# Antibody swaps against Sulfobacillus glutamate decarboxylase

Target, glutamate decarboxylase from Sulfobacillus (possibly a single domain): MWTVVYIAPTKAIAERVQALLEQESFLVTLKIVELDENDRGTIEVQVPEGEAEEATELIAEHLGRLR

Starting antibody Fv, numbered sequentially along each chain: VH: EVQLLESGPELVRLGASVKVSCKASGYTFTDDSMYWVKQSHGKSLEWIGYIDPSNDDISYNQKFKGKATLTVDKSSSTAFMHLNSLTSEDSAVYYCARGKYDPYGIPTLDYWGQGTSVTVSS VL: DIVMTQAAPSVPVTPGESVSISCRSSKSLLTSSKFLFLYWFLQRPGQSPQLLIYRGSNRASGVPDRFSGSGSGTAFTLRISKVEAEDVGVYYCMQSLQLPLTFGGGTKLDVK

Folding the sequences together gives this model.
């Protein structure tokens, strides 16, 4: 079961969050909710439910670098 | 406590330019984005754009591309909005607002500056 | 662009009574993951806007619990129970699902 751990405003940021998580061996899926021609919008970063708490903590530790 | 202090009122001529400043205090300037919003007299609020001081990511409302330019000075924790080629339609109050990211990374616009009145005179 | 509509330009209320302010969007603001990209702001006379509600129902820091947000997909309500004189002002909804960010036209709360 996939759970949202981050909402990215651009494809680039979504991919940076994905890379951070995958570097730490999380499984990651990106779900595009909205995306305009400039790759801006709303992109959900999802991980398996059992990994969500750890993933959220990792993201919080790195917020300045992810954006 | 978080504060956003904008520069004082501006009375400017048609065709001139103005630069509005927004000095942030009470938080780490690079942790959150800065939004700019226009409020014309008798009209609703319009989003102009945002800038993220951590990486200089900038997005503009298409309506304001070419009119507004957003910058930051990280050393002074100050955001700026430059408006060029002013017309009477640019007369408004301009707000800066902090886009504080919640745990999911969604901005909240939780603190606003006091507003800068710009009046364009012929 | 997502159009945000507040059909009532003003709503009268007597102090101590409850009131609801409505907002509609031209597109659903609720994702399949149950995130609602809807905000409420209050602009008191002579002041800058103040965030009241984010993500549909979450109260901002310092906002009294007499303010509550609710709604689904395209229809949203801000409820103010036991209205106080300080609640006078214009209430705006806003969406953040899609750029550009867009605001409703505002609803003035006319406290008698």
């Amino acid at each position: 079961m996939w759970t949202v751990v981050y909402i990215a405003p651009t494809k680039a940021i979504a991919e940076r969050v994905q890379a951070l998580l995958e570097q730490e061996s999380f499984l990651v899926t990106l779900k595009i909710v909205e995306l305009d021609e400039n790759d801006r919008g709303t992109i959900e970063v999802q991980v398996p439910e059992g990994e969500a708490e750890e993933a959220t903590e990792l993201i919080a530790e790195h917020l300045g670098r992810l954006r | 406590e978080v504060q956003l202090l904008e520069s004082g009122p501006e009375l400017v001529r048609l065709g001139a330019s103005v630069k509005v400043s927004c000095k942030a205090s009470g938080y780490t300037f690079t942790d959150d984005s800065m939004y700019w919003v226009k409020q014309s007299h008798g009209k609703s609020l319009e989003w102009i754009g945002y800038i993220d001081p951590s990486n200089d990511d900038i997005s503009y409302n298409q309506k304001f591309k070419g009119k507004a330019t957003l910058t930051v000075d990280k050393s002074s924790s100050t955001a700026f909005m430059h408006l060029n080629s002013l017309t009477s339609e640019d007369s408004a109050v301009y707000y800066c607002a902090r886009g504080k990211y919640d745990p999911y990374g969604i901005p909240t616009l939780d603190y606003w500056g006091q507003g800068t009145s710009v009046t364009v005179s012929s | 662009d997502i159009v945000m509509t507040q059909a009532a330009p003003s709503v009268p209320v007597t102090p101590g009574e409850s009131v609801s302010i409505s907002c509609r969007s031209s597109k659903s603001l609720l994702t399949s993951s149950k995130f609602l990209f809807l905000y409420w702001f209050l602009q008191r006379p002579g002041q800058s806007p103040q965030l009241l509600i984010y993500r549909g129902s979450n109260r901002a820091s310092g906002v009294p619990d007499r303010f509550s947000g609710s709604g689904s997909g395209t229809a949203f309500t801000l409820r103010i129970s036991k209205v106080e004189a300080e609640d006078v002002g214009v209430y705006y909804c806003m969406q953040s699902l899609q750029l550009p960010l867009t605001f409703g036209g505002g609803t003035k709360l006319d406290v008698k």

All structures and binding outcomes here are computed predictions, not laboratory measurements.

## The target's strands and nearby loops

Q: What follows from swapping heavy-chain isoleucine 106 to threonine and light-chain phenylalanine 35 to methionine?

A: The round is predicted to be neutral, so the starting design remains the parent sequence, the one carried forward. Heavy-chain Thr106 in CDR-H3 still rests against target Ile7, and light-chain Met35 in CDR-L1 against target Val4. Heavy-chain Tyr104 adds packing with target Ile7. This nonpolar patch seems to tolerate some variation.

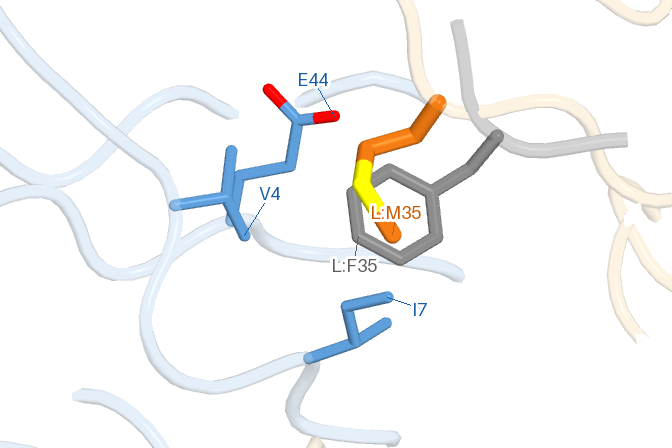
Light-chain phenylalanine 35 to methionine, with the old side chain gray, the new one orange, and target Val4, Ile7 and Glu44 blue. Here and below, any dashes link polar atoms that lie close in one sampled model; some don't hold up in repeat predictions, and the text doesn't count them.

Q: How does the antibody fare with light-chain serine 33 to isoleucine and glutamine 98 to leucine?

A: The calculation has no real preference, and neither swap is kept. Light-chain Ile33 lacks the hydroxyl that bonded to target Glu44, and neighboring Ser32 loses its hydrogen bond to target Lys31. In CDR-L3, light-chain Leu98 covers target Glu34, Leu35 and Asp36, whereas glutamine only grazed Glu34. Added packing may offset the lost bonds.

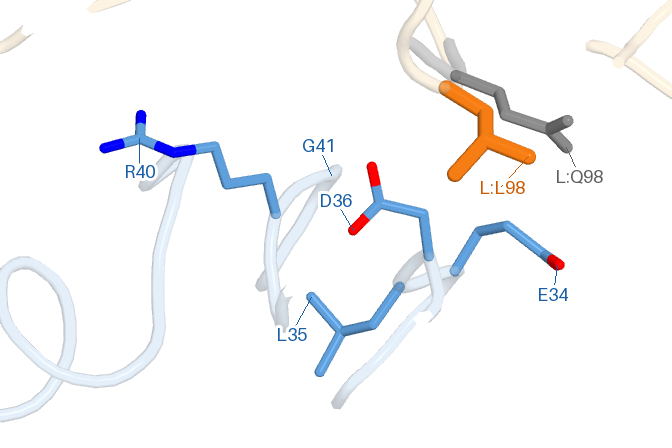
Light-chain glutamine 98 to leucine, near target Glu34, Leu35 and Asp36.

Q: What about heavy-chain serine 59 to tyrosine with light-chain phenylalanine 35 to arginine?

A: A large predicted loss rules the pair out. In the parent sequence, heavy-chain Ser59 in CDR-H2 touches target Arg40, and light-chain Phe35 touches target Val4. The variant cannot be placed reliably, so crowding by tyrosine and a charge beside valine are only possible causes.

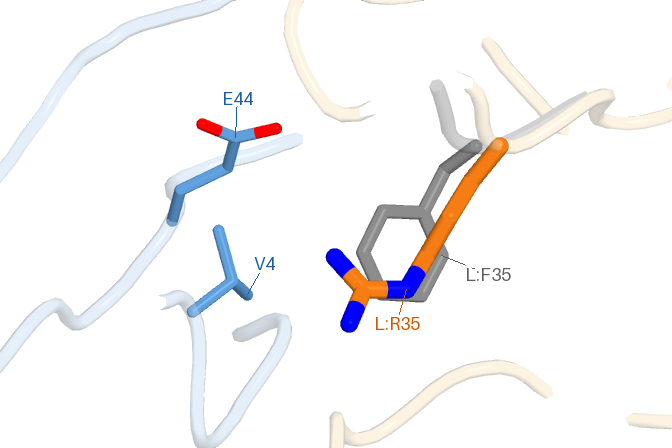
Light-chain phenylalanine 35 to arginine, overlaid on the parent's pose near target Val4 and Glu44.

Q: What is the effect of heavy-chain aspartate 57 to arginine and light-chain leucine 97 to tryptophan?

A: The predicted effect is about neutral, and the parent sequence stays. The antibody, however, sits differently. Heavy-chain Asp57 formed a salt bridge with target Arg40, while light-chain Leu97 met target Glu34 and Thr42. Their replacements lie against target Arg65 and target Arg16 and Ala19, respectively. The tie therefore does not show that the original site accepts either swap.

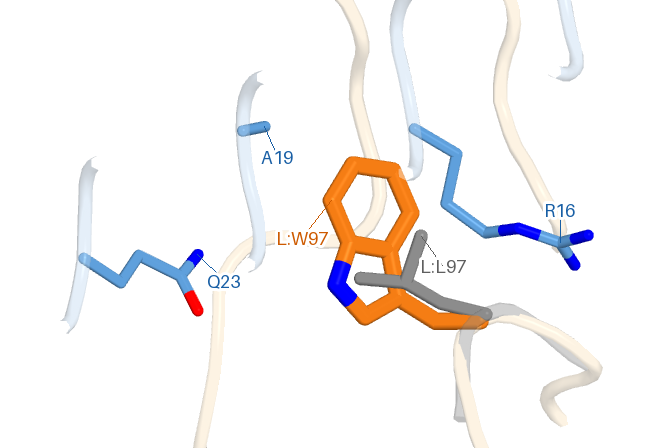
Light-chain leucine 97 to tryptophan, with the parent overlaid on the variant's pose near target Arg16, Ala19 and Gln23.

Q: How do heavy-chain proline 103 to phenylalanine and light-chain phenylalanine 35 to aspartate perform?

A: They are strongly disfavored by the calculation and dropped. Heavy-chain Pro103 in CDR-H3 only skimmed target Val5 and Tyr6, and no dependable structure emerges for the variant. Burying a charge beside target Val4 could be costly, though the new ring may also be responsible.

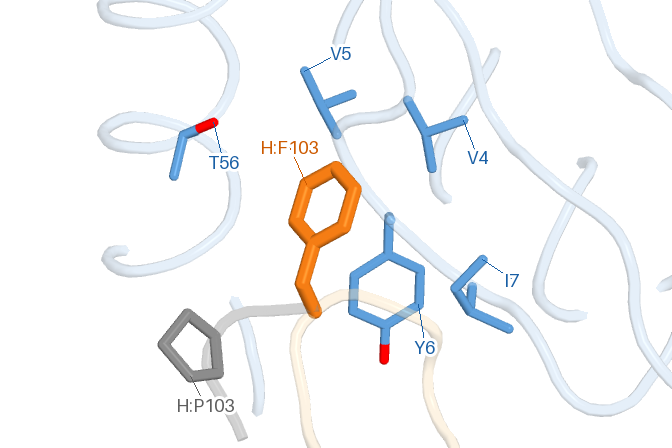
Heavy-chain proline 103 to phenylalanine, overlaid on the parent's pose along target Val4 to Ile7.

## The target's C-terminus and the interface edges

Q: What comes of heavy-chain serine 54 to leucine and light-chain serine 32 to aspartate?

A: There is a predicted gain, and both enter the parent sequence. Heavy-chain Ser54 in CDR-H2 hardly reached target Arg67, but the longer leucine lies against both it and target Gly64. Light-chain Asp32 turns a hydrogen bond with target Lys31 into a salt bridge. Either change could explain the gain.

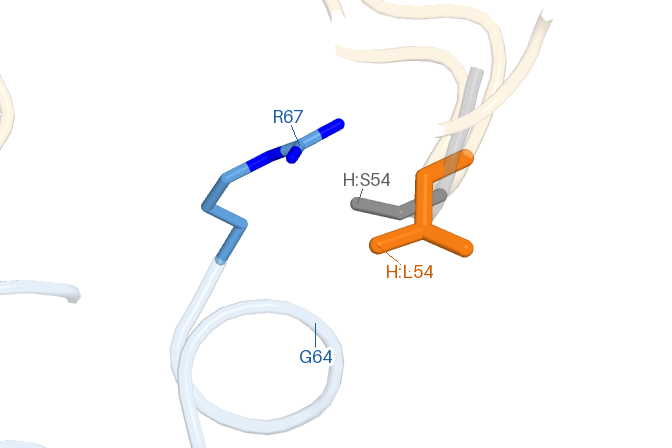
Heavy-chain serine 54 to leucine, beside target Gly64 and Arg67.

Q: And heavy-chain isoleucine 106 to leucine with light-chain glutamine 98 to leucine?

A: The pair is predicted to be beneficial and is carried forward. Heavy-chain Leu106 keeps the contact with target Ile7, while light-chain Leu98 again spreads across target Glu34, Leu35 and Asp36. Heavy-chain Ile58 and Ser59 lose contact with target Arg40. Improved nonpolar fit may outweigh that, but neither swap is tested alone.

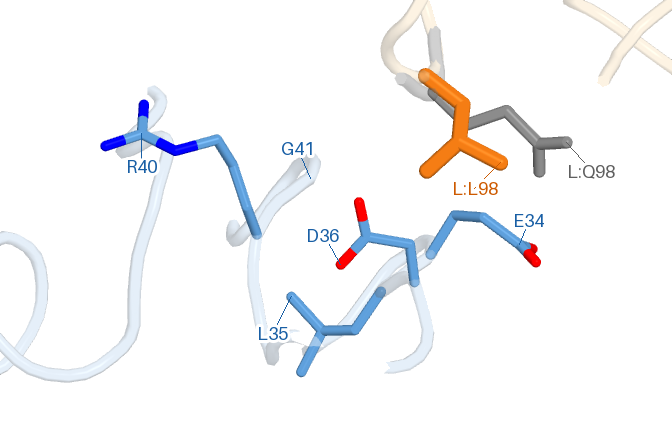
Light-chain glutamine 98 to leucine, with target Glu34, Leu35, Asp36 and Arg40.

Q: What happens when heavy-chain proline 107 to alanine joins light-chain phenylalanine 35 to isoleucine and leucine 98 to glutamine?

A: The predicted effect is strongly negative, leaving the parent sequence unchanged. Light-chain Phe35 covered target Val4 and Ile7, and light-chain Leu98 covered target Glu34 to Asp36, but the new contacts are too uncertain to describe. Heavy-chain Pro107 had no lasting target contact, although its rigid ring may shape CDR-H3.

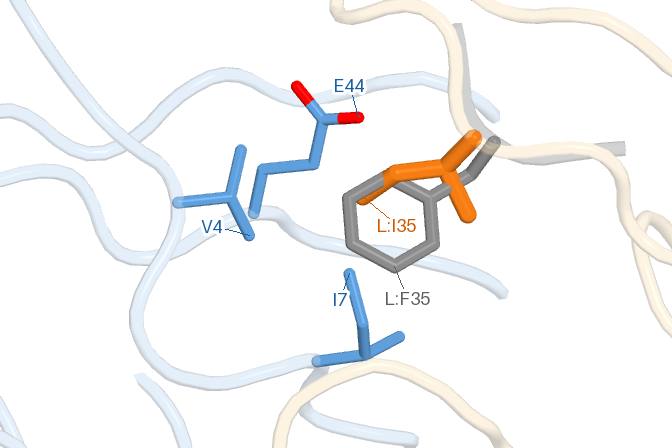
Light-chain phenylalanine 35 to isoleucine, near target Val4, Ile7 and Glu44.

Q: What if heavy-chain proline 103 to isoleucine accompanies light-chain phenylalanine 35 to isoleucine and leucine 98 to glutamine?

A: This combination is favored by the calculation and becomes the parent sequence. Light-chain Ile35 retains target Val4 and Ile7, light-chain Gln98 packs only against target Glu34, and light-chain Ser33 gains a hydrogen bond to target Gln46. Heavy-chain Ile103 merely brushes target Val5. Since the previous round shares both light-chain swaps, the contrast comes from keeping heavy-chain Pro107, introducing Ile103, or both.

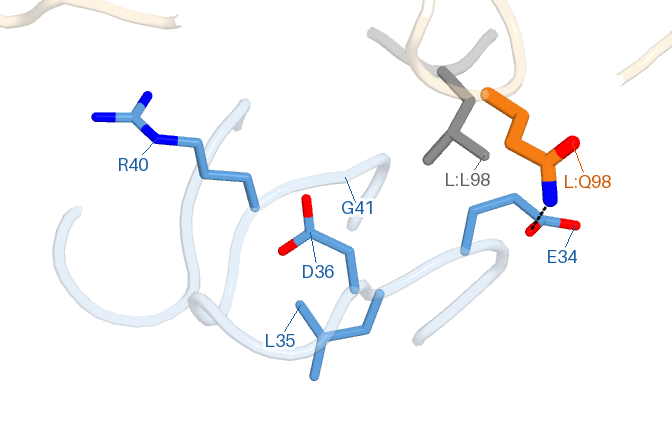
Light-chain leucine 98 to glutamine, near target Glu34, Leu35 and Asp36.

Q: What does light-chain leucine 101 to histidine do alone?

A: Its predicted effect is positive, and it is kept. Neither residue at this CDR-L3 position touches the target consistently, so the contacts do not explain the result.

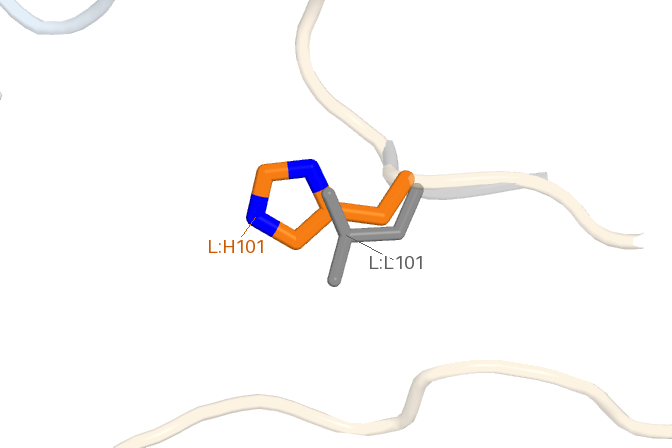
Light-chain leucine 101 to histidine, with no target residue near enough to draw.

## Around target Val4, Ile7 and Arg67

Q: How do heavy-chain leucine 54 to arginine and light-chain isoleucine 35 to threonine compare with the parent sequence?

A: They bring a large predicted loss and are discarded. Heavy-chain Arg54 keeps target Gly64 but loses target Arg67, perhaps through charge repulsion. The smaller, more polar light-chain Thr35 holds target Ile7 but not Val4, and the hydrogen bond to target Gln46 disappears.

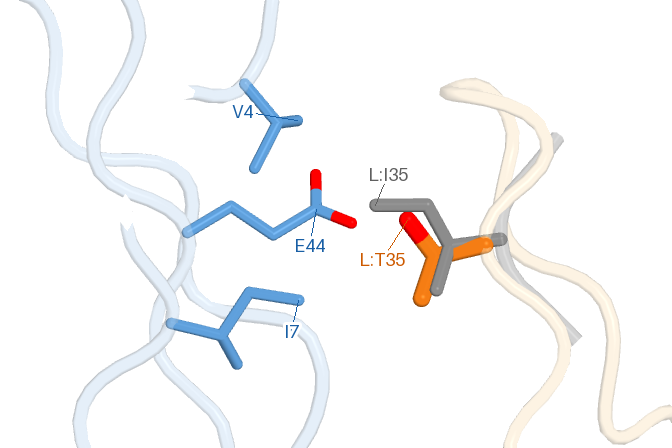
Light-chain isoleucine 35 to threonine, near target Val4, Ile7 and Glu44.

Q: What results from light-chain isoleucine 35 to phenylalanine by itself?

A: The reversal is predicted to be deleterious, so isoleucine stays. Both side chains reach target Val4 and Ile7, but with phenylalanine, heavy-chain Tyr104 loses target Val4. The more compact isoleucine may let the two chains share this patch better.

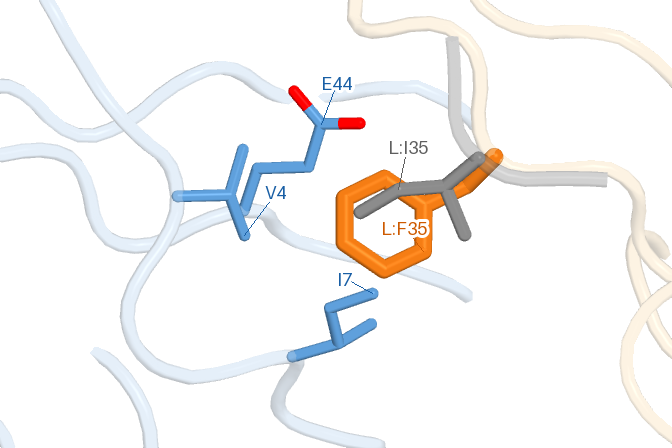
Light-chain isoleucine 35 to phenylalanine, beside target Val4, Ile7 and Glu44.

Q: What about heavy-chain aspartate 52 to glutamate and tyrosine 104 to methionine?

A: The calculation strongly disfavors the pair, and it is not adopted. Heavy-chain Glu52 preserves the salt bridge to target Arg67, and heavy-chain Met104 preserves the contacts with target Val4 and Ile7. Yet target Arg67 loses its hydrogen bonds to the backbone of heavy-chain Thr30 and Asp31, and its packing with heavy-chain Leu54. The longer acid may displace the arginine.

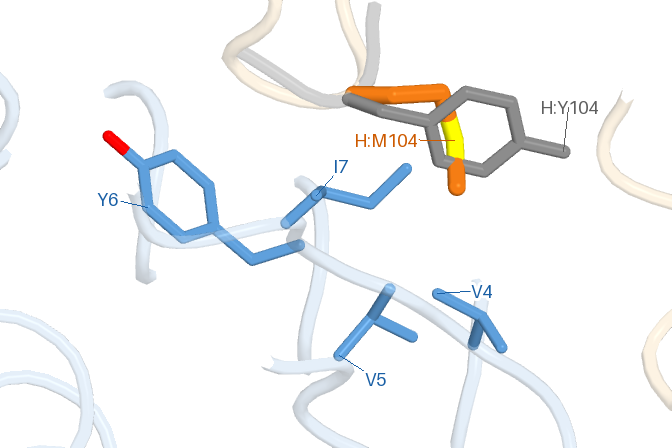
Heavy-chain tyrosine 104 to methionine, along target Val4 to Ile7.

Q: How does heavy-chain tyrosine 104 to phenylalanine fare alongside light-chain phenylalanine 37 to leucine?

A: The result is a predicted loss, and the parent sequence stands. Heavy-chain Phe104 makes the same contacts as tyrosine. In CDR-L1, light-chain Phe37 pressed against target Ile7 and Thr42, whereas leucine only grazes Thr42. Losing that ring is a plausible cause, though the missing tyrosine hydroxyl could also matter.

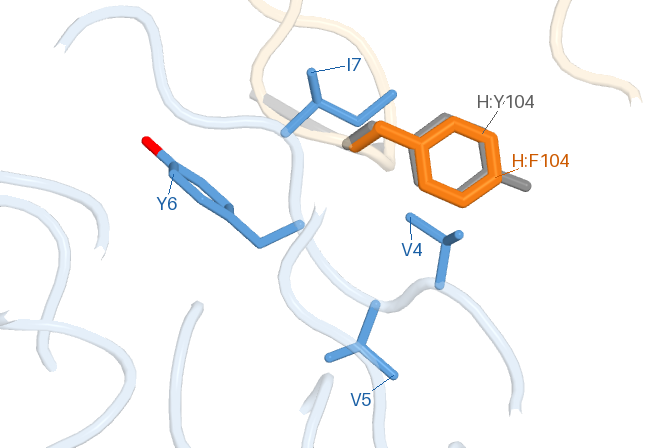
Heavy-chain tyrosine 104 to phenylalanine, along target Val4 to Ile7.

Q: What follows from heavy-chain threonine 30 to lysine, asparagine 55 to glutamine and leucine 106 to phenylalanine?

A: Together they are predicted to be highly deleterious, and none is kept. Heavy-chain Lys30 in CDR-H1 gives up the backbone hydrogen bond to target Arg67, and heavy-chain Phe106 scarcely meets target Ile7. Heavy-chain Gln55 keeps target Arg67 and adds a bond to the backbone of target Gly64, but heavy-chain Tyr50 and Leu54 lose target Arg40 and Arg67, respectively. The larger side chains may unsettle the overall fit.

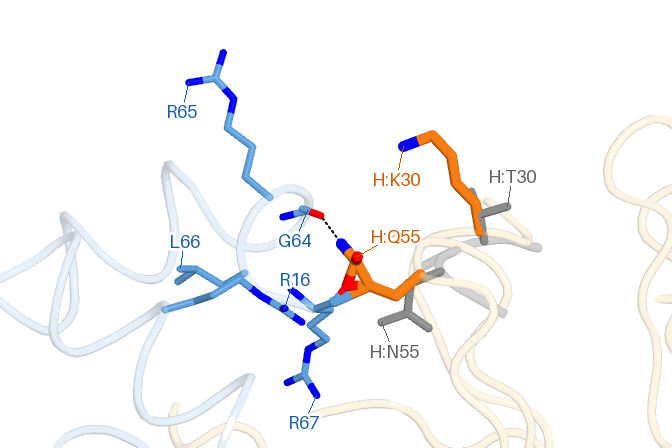
Heavy-chain asparagine 55 to glutamine and threonine 30 to lysine, near target Arg16 and Gly64 to Arg67.

## The whole interface

The best design, a large predicted gain over the start, carries heavy-chain Leu54, Ile103 and Leu106 with light-chain Asp32, Ile35 and His101. Its interface is modelled with confidence.

Its sequence: VH: EVQLLESGPELVRLGASVKVSCKASGYTFTDDSMYWVKQSHGKSLEWIGYIDPLNDDISYNQKFKGKATLTVDKSSSTAFMHLNSLTSEDSAVYYCARGKYDIYGLPTLDYWGQGTSVTVSS VL: DIVMTQAAPSVPVTPGESVSISCRSSKSLLTDSKILFLYWFLQRPGQSPQLLIYRGSNRASGVPDRFSGSGSGTAFTLRISKVEAEDVGVYYCMQSLQLPHTFGGGTKLDVK

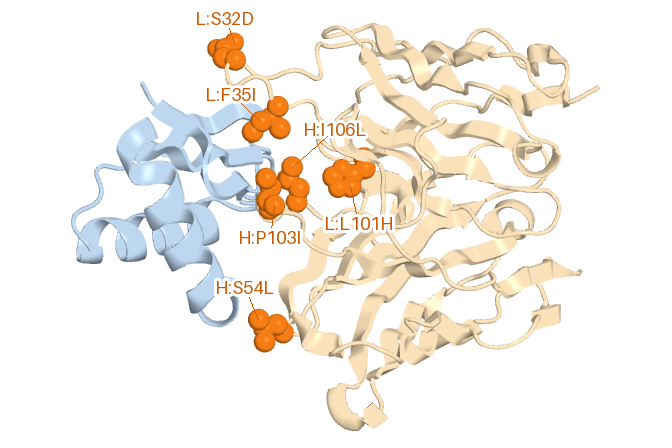
The final complex, with the target pale blue, the antibody pale orange and side chains that differ from the start as orange spheres.

The predictions favor uncharged, largely nonpolar cover over target Val4 and Ile7: light-chain Ile35 and Phe37, heavy-chain Leu106, and heavy-chain Tyr104, whose backbone bonds to that of target Ile7.

Around this patch they favor complementary charges and hydrogen bonds. Target Arg67 pairs with heavy-chain Asp52, surrounded by heavy-chain Leu54, Asn55, Tyr101 and the CDR-H1 backbone. Target Arg40 takes heavy-chain Asp57 and Tyr50. Target Lys31 and Glu34 pair with light-chain Asp32 and Lys27, respectively, and target Glu44 with the small polar light-chain Thr31 and Ser33. Light-chain His101 is also favored, without an evident contact.

The predictions argue against returning light-chain position 35 to phenylalanine. With less certainty, because these swaps come in combinations, they also disfavor charged or polar residues there, shrinking light-chain Phe37, replacing heavy-chain Pro107, and lengthening the polar side chains around target Arg67.